# Side-chain recognition between a nanobody and glucose-inhibited division protein B

The target was glucose-inhibited division protein B from Ectothiorhodospira.

Target sequence: MPMPLPKALTVLPLLWLLSACNQAPTPPQTVPLMMLVNQPASHDGRLITTEGTVRRVEAPLHYWIEDAQLRRVAIQPDALIAPYLDRPVRVTGRFSHGPDQGRRLQAEQVIPLDD

Starting nanobody, numbered sequentially along the chain: QLQLVESGGGLVQAGGSLRLSCTASGRTLSMGWFRQGPGKEREFVALIDWDTGPTYYADSVKGRFTISRDNAKNTLYLQMNSLKSEDTAVYYCAAYVLISRSGREKIYWGKGTRVTVSS

Folding the sequences together gives this model.
């Protein structure tokens, strides 16, 4: 007479599914401005986090972040970065690089570092 | 004080091309071109930041005009193609310099170079 399968085997697959659902996504890699300037192709199209001080030009209005050695990446959208003019920030966004467009970061999150 | 010297203006027929140049006497943050047509206010044309970009263009010139700079010569260029009569203006070189840590920029202006596009 075959023995019935123990019910304990059906619980193991559910525990694996719950563990997978609870894993937090890996945060974007932090990349210094130096690396974005010196090796822009290595980061093109990637979600990254970087840091710098927010600067702008008013006519036409546009923003960037820079480090103490004046390495720069342009930041968009203006609405997300404008509140932090002249402040050190951490910015997370999608990086892009091109011969006519330069180095740009499409920001998704901006966190001030001086709070 | 920073000095800007423009050249390359002149008379050109519609559909033609012209290249403007502007040499700066010192280091700049950003450089750009503005223009003032007859009876009009000065308007933005193009700007290029610090090294090899990014670049910015007025909608009226996108795809026809190309801004570039030669950092070794402190020289700004504007390549103007497919010129139209409405491009007739005095073209001014502009250079942006940060004066202090306040984040305020100062804009220096050239004397301008005249571009006339005939029909």
């Amino acid at each position: 007479m075959p023995m019935p399968l123990p019910k304990a085997l059906t619980v193991l697959p559910l525990l694996w599914l719950l563990s997978a659902c609870n894993q937090a996504p890996t945060p974007p890699q932090t990349v210094p401005l130096m690396m974005l300037v010196n090796q822009p192709a290595s980061h093109d199209g990637r979600l990254i986090t970087t840091e710098g001080t927010v600067r702008r030009v008013e006519a036409p209005l546009h923003y960037w972040i820079e480090d103490a050695q004046l390495r720069r990446v342009a930041i968009q959208p203006d609405a997300l970065i404008a509140p932090y003019l002249d402040r050190p920030v951490r910015v997370t966004g999608r990086f892009s690089h091109g011969p006519d467009q330069g180095r740009r970061l499409q920001a998704e999150q901006v966190i001030p570092l001086d709070d | 004080q920073l000095q800007l010297v423009e050249s390359g203006g002149g008379l050109v027929q519609a559909g033609g091309s012209l290249r403007l140049s502007c040499t700066a006497s010192g280091r700049t943050l950003s450089m750009g071109w503005f223009r003032q047509g007859p009876g009009k206010e000065r308007e933005f044309v193009a700007l290029i930041d610090w090294d090899t970009g990014p670049t910015y263009y007025a909608d009226s010139v996108k795809g026809r005009f190309t801004i570039s700079r030669d950092n070794a010569k402190n020289t700004l260029y504007l390549q103007m193609n497919s010129l139209k009569s409405e491009d007739t203006a005095v073209y001014y070189c502009a250079a942006y310099v940060l004066i202090s840590r306040s984040g305020r920029e100062k804009i220096y202006w050239g004397k301008g170079t005249r571009v006339t596009v005939s029909s």

All structures were predicted, and every outcome rests on a score computed from the modelled interface, not on a measurement.

Mutant 1. The binder received P54T and R104T. P54 had grazed target A74, Q101, G102 and R104, while the binder's own R104 had no steady partner. The mutant was inferior by the score. It could not be placed reliably on the target, and the effects of the two mutations could not be separated.

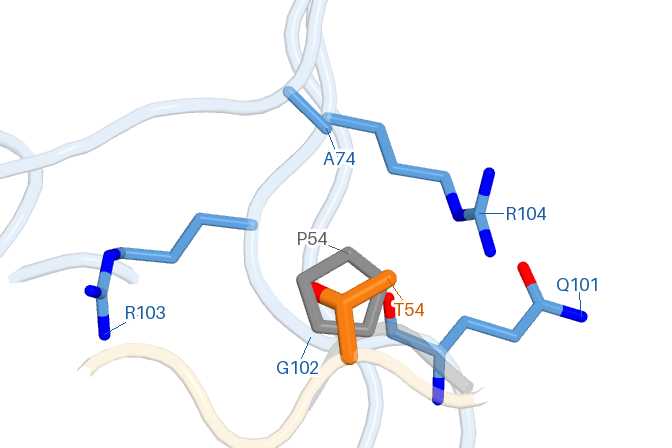
P54T is shown near target A74, G102 and R104, with the old side chain gray, the new one orange and target residues blue. In every panel, a dashed line is a polar contact in that particular model; only those that persist from model to model count as bonds in the text.

Mutant 2. D51K was paired with S102E. Binder D51 had formed a salt bridge with target R103, and S102 had brushed target D86. The pair scored as inferior, with no dependable binding geometry. A lysine facing R103 would plausibly turn attraction into repulsion, although S102E may have contributed.

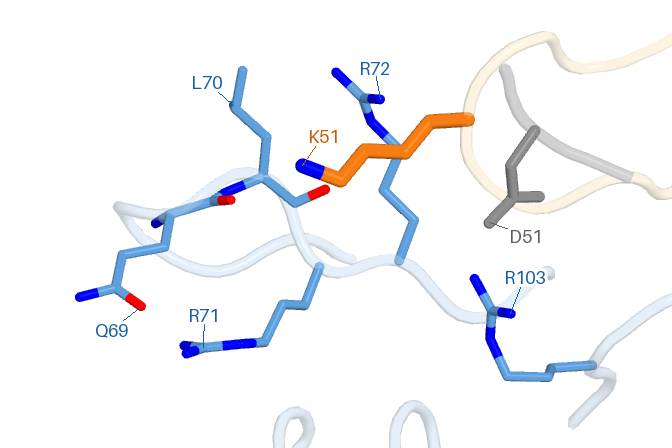
D51K is shown with target L70, R72 and R103.

Mutant 3. I107R put a positive charge at a binder position that had no consistent target contact. By the score it was inferior to the parent sequence. Its placement was uncertain, and the contacts offered no explanation.

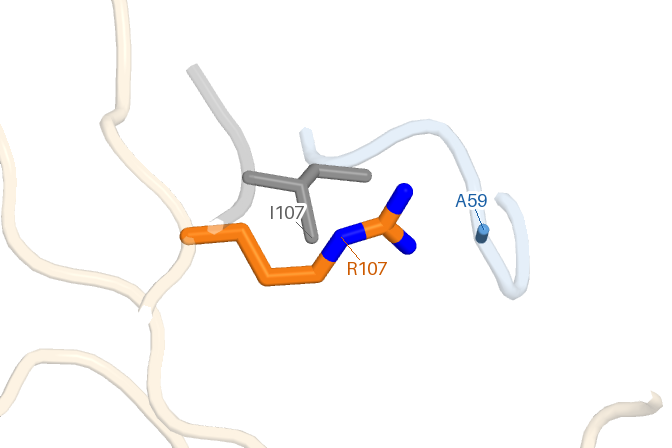
I107R is shown beside target A59.

Mutant 4. L29A shortened a binder leucine that had rested against target W64, and P54T again replaced the proline at the edge of target A74 and G102. The result was inferior, and no reliable complex emerged. Lost nonpolar contact with the tryptophan was one possible cause, but neither mutation was tested alone.

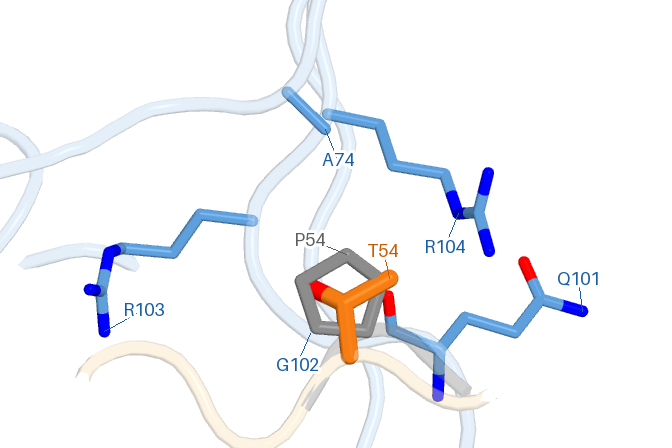
P54T is shown among target A74, Q101, G102 and R104.

Mutant 5. P54V replaced the same lightly engaged proline, and L98R replaced a binder leucine with no steady partner. This mutant was far superior by the score and became the parent sequence. V54 packed against target G102 and R104, while R98 formed a salt bridge with target E66 and lay against L70. Target R72 gained a salt bridge to binder D49, a hydrogen bond to the L29 backbone, and another from its own backbone to D51. Binder D49 left target H62, and binder W50 left target W64. Closer packing and new charge pairs probably outweighed those losses, though this comparison could not divide the credit between the mutations.

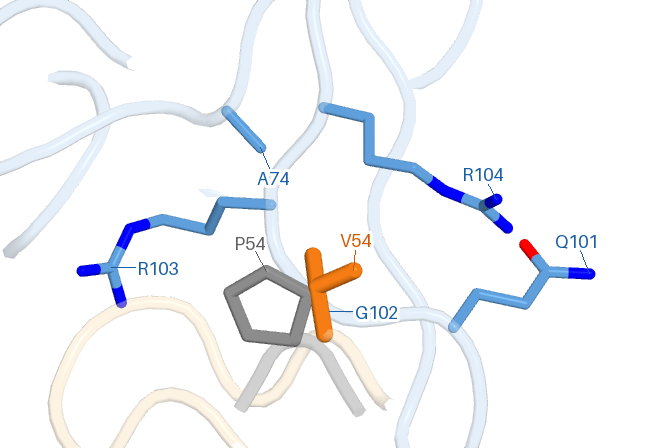
P54V is shown with target A74, G102 and R104.

Mutant 6. Y96I removed a binder tyrosine that had packed against target V57 and hydrogen-bonded to the A59 backbone. The score ranked it inferior. Isoleucine only skimmed those residues, and target R72 lost its contacts with binder L29 and D49 while lying near the like charge of binder R98. The tyrosine's reach and hydrogen bond apparently helped keep the wider interface aligned.

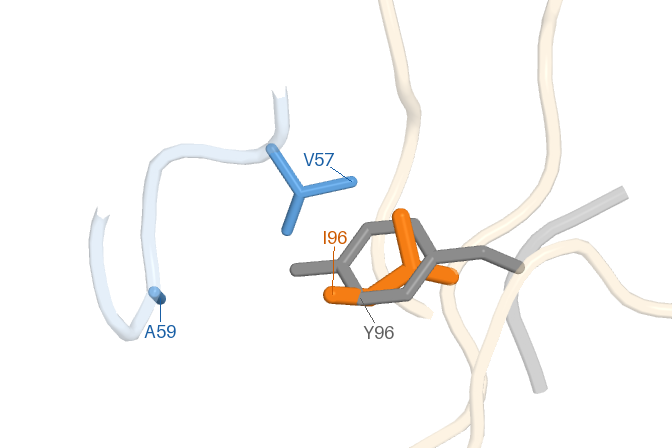
Y96I is shown beside target V57 and A59.

Mutant 7. Y56T exchanged a binder ring lying against target P60 and H62 for a small, branched side chain. It proved far inferior by the score and had no convincing placement. Proline and histidine both offer good surfaces for aromatic packing, which threonine was probably too short to cover.

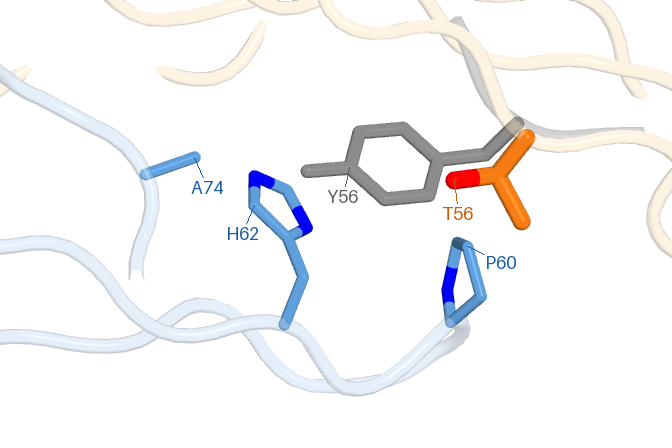
Y56T is shown with target P60, H62 and A74.

Mutant 8. T28I and L29S altered neighboring binder residues. T28 had no regular partner, whereas L29 had packed against target R72 and hydrogen-bonded to it through the backbone. The mutant was far inferior, and its complex was poorly defined. Serine retains the backbone groups, so the leucine side chain may have helped position them, although T28I could also have disturbed the loop.

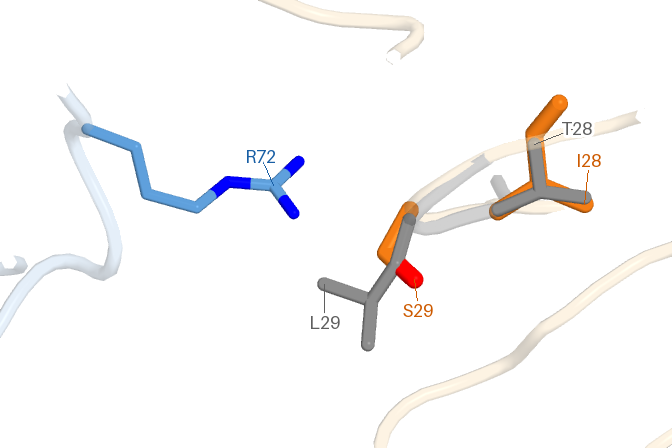
L29S and T28I are shown near target R72.

Mutant 9. L29D and D49E changed two binder partners of target R72, the leucine that lay against it and the aspartate that paired with its charge. By the score, the combination was far inferior. D29 made its own salt bridge with R72, but the longer E49 lay against target H62 instead. Binder Y56 lost target P60, and binder R98 lost its bridge to target E66. One new ion pair seemingly could not repay the disruption of several established contacts.

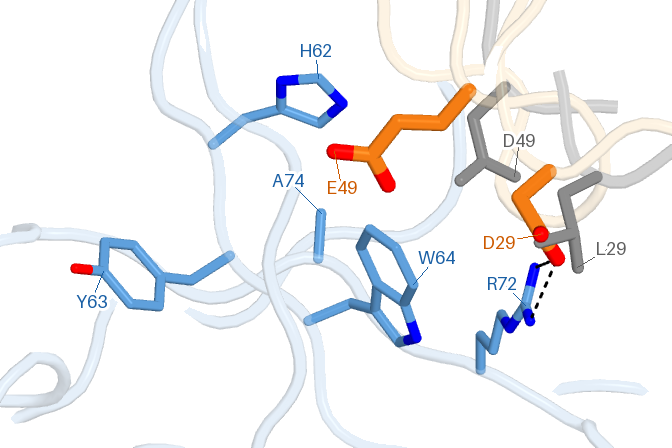
L29D and D49E are shown with target H62, W64 and R72.

Mutant 10. R98Y replaced the binder arginine that had paired with target E66 and packed against L70. This mutant ranked as inferior. Tyrosine found no steady contact, and target R72 lost its hydrogen bond to binder L29 and its salt bridge to D49. The charge pair at E66 may therefore have steadied the adjacent contacts too.

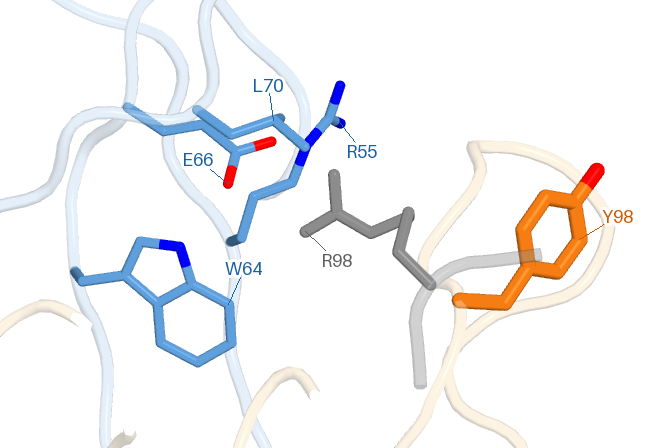
R98Y is shown with target R55, W64, E66 and L70.

Mutant 11. G53D was combined with R98Y. Binder G53 had lightly touched target Q101 and G102, and R98 had engaged target E66 and L70. Superior by the score, this mutant became the parent sequence. Y98 now hydrogen-bonded to E66 and packed against L70, while D53 merely grazed G102. Since R98Y alone had been inferior, the gain pointed to G53D. Its sparse contacts did not explain the benefit, though replacing a flexible glycine might have restrained the loop.

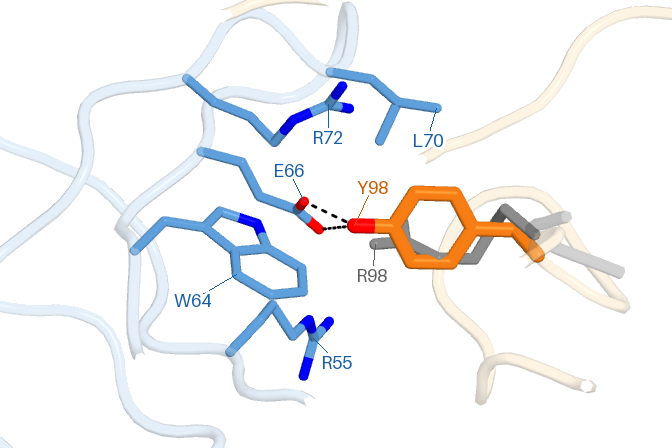
R98Y is shown among target E66, L70 and R72.

Mutant 12. S102E placed an acid where the binder serine had brushed target R55. The outcome was inferior by the score. Glutamate remained in only marginal contact with R55 and formed no salt bridge despite the opposite charge. The contacts left the decline unexplained.

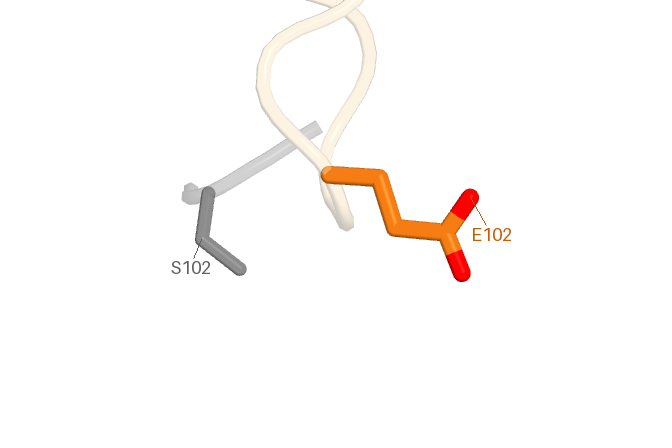
S102E is shown with no target residue close enough to be drawn.

Mutant 13. V54I enlarged the binder valine seated against target A74, G102 and R104, and Y98M removed the tyrosine contacting target E66 and L70. Together they were far inferior and gave no trustworthy arrangement of the chains. Isoleucine may have crowded a shallow site, or methionine may have failed to replace the hydrogen bond to E66.

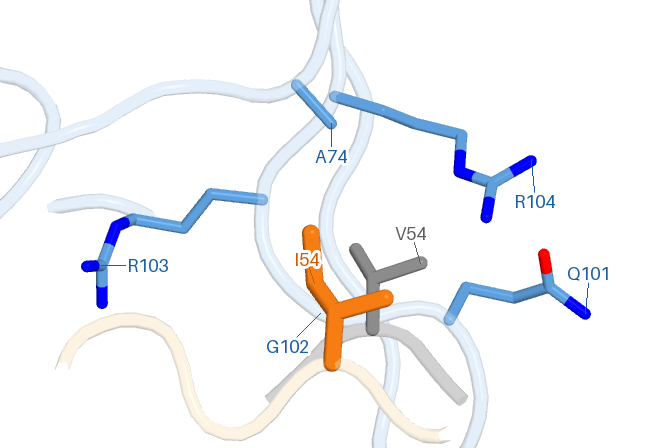
V54I is shown with target A74, G102 and R104.

Mutant 14. V54P alone restored the binder's starting proline where valine had packed against target A74, G102 and R104. The score placed it far inferior to the parent sequence, and its position on the target was uncertain. This isolated the value of valine, which probably filled the site better or allowed a backbone shape that proline could not adopt.

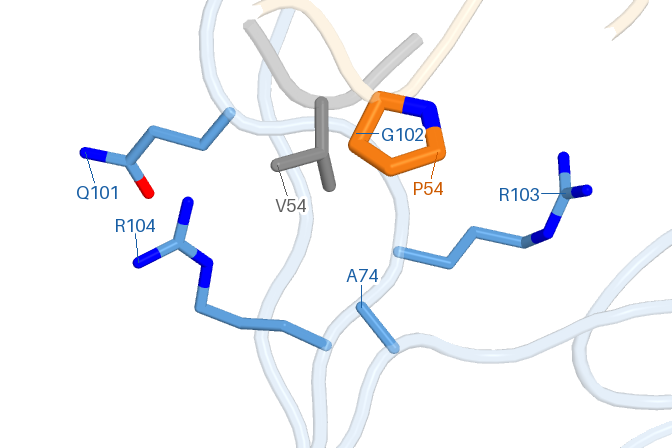
V54P is shown near target A74, Q101, G102 and R104.

Mutant 15. T52Q accompanied Y56N. Binder T52 had packed against target R72 and V73 and shared a backbone-to-backbone hydrogen bond with R103, while Y56 had covered target P60 and H62. The mutant was far inferior, with no well-defined complex. Loss of the ring echoed mutant 7, so any further cost of a longer side chain at 52 remained unknown.

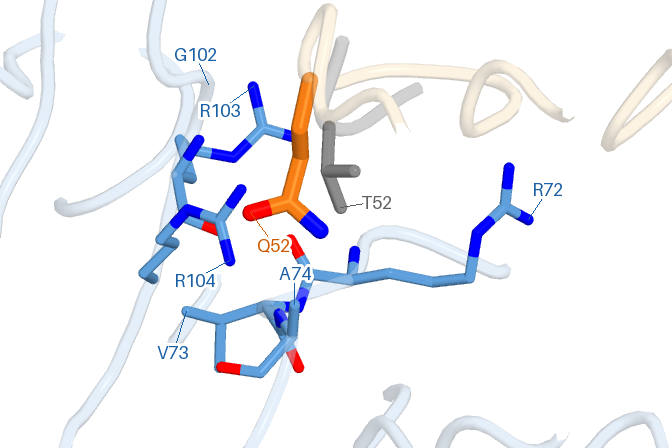
T52Q is shown with target R72, V73 and R103.

Mutant 16. L29F and D53T were made together. Binder L29 had lain against target W64 and R72, with a backbone hydrogen bond to the latter, and D53 had skimmed target G102. This pair was far inferior by the score and could not be positioned with confidence. Phenylalanine may have been too bulky, but loss of the favorable aspartate was also a plausible cause.

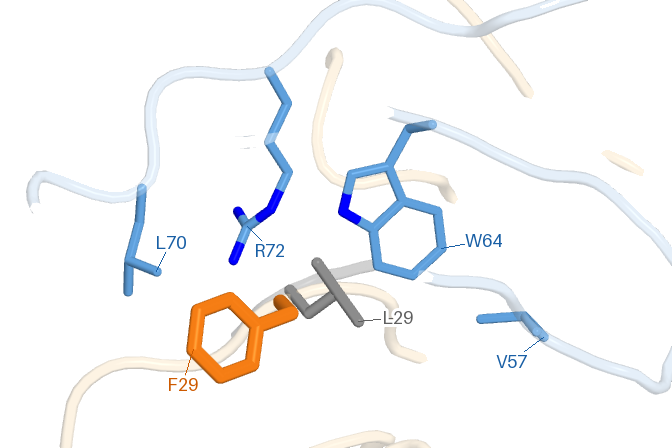
L29F is shown among target V57, W64, L70 and R72.

Mutant 17. Y98R returned arginine to the binder position where tyrosine had hydrogen-bonded to target E66 and rested on L70. It was superior by the score and was carried forward as the parent sequence. Arginine kept the L70 packing and restored the salt bridge with E66, which apparently outweighed the nearby positive charge of target R55. Arginine thus ranked above tyrosine with either glycine or aspartate at 53.

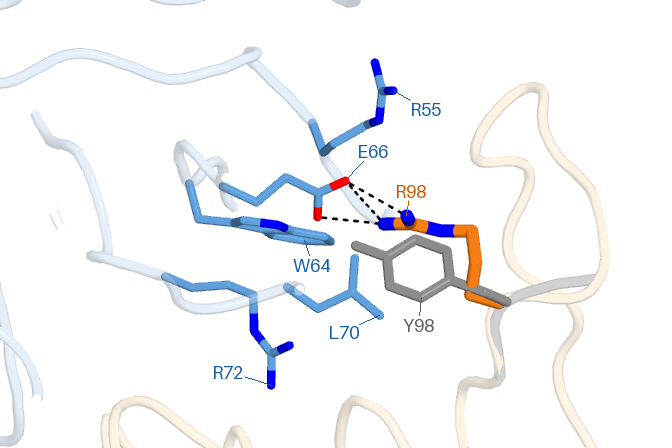
Y98R is shown with target R55, E66 and L70.

Mutant 18. L29Q was joined with V54Y. The backbone of binder L29 had hydrogen-bonded to target R72, and V54 had fitted against target A74, G102 and R104. The score judged the mutant far inferior, and no reliable binding mode was predicted. Tyrosine was plausibly too large for the valine's site, although glutamine at 29 may have shared the blame.

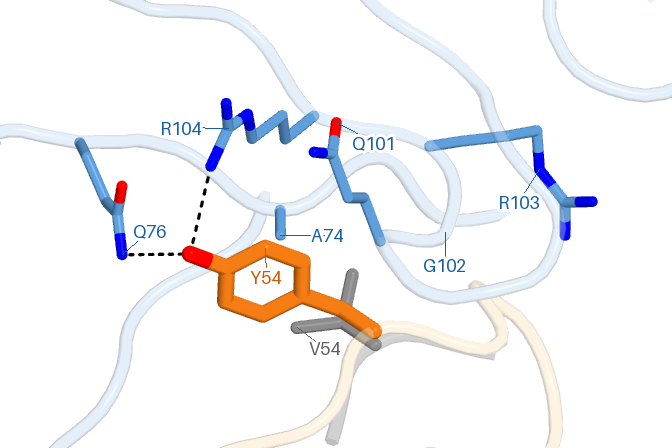
V54Y is shown with target A74, Q76, G102 and R104.

The best design overall was mutant 17, which carried G53D, P54V and L98R. It was far superior to the starting nanobody by the score, and its interface was predicted with confidence.

Final sequence: QLQLVESGGGLVQAGGSLRLSCTASGRTLSMGWFRQGPGKEREFVALIDWDTDVTYYADSVKGRFTISRDNAKNTLYLQMNSLKSEDTAVYYCAAYVRISRSGREKIYWGKGTRVTVSS

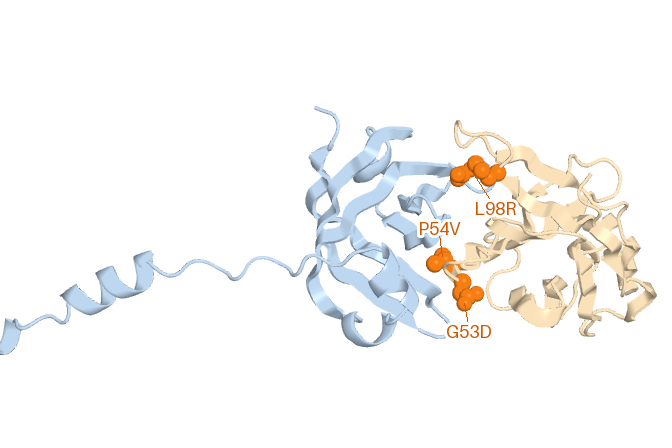
The whole final complex is shown with the target pale blue, the binder pale orange and the side chains that differ from the start as orange spheres.

The predictions favored a binder that matched the target's charges at specific sites: aspartates at 49 and 51 for target R72 and R103, and arginine at 98 for target E66 and the adjacent L70. Binder R104 also paired with target D86 in the final model. Compact side chains suited the close approach around target R72 to A74 and G102 to R104, with threonine at binder position 52 and especially valine at 54. Aspartate was preferred to glycine at 53 despite making little contact. Tyrosines were favored at 56, against target P60 and H62, and at 96, against target V57 and A59. Leucine remained the safest choice at 29, beside target R72, although it was never replaced on its own.

The predictions disfavored shrinking either tyrosine, returning proline to 54, or adding charge at the periphery through S102E or I107R. On the less certain evidence of paired mutations, they also argued against enlarging the side chain at 54, lengthening the acid at 49 or reversing the charge at 51.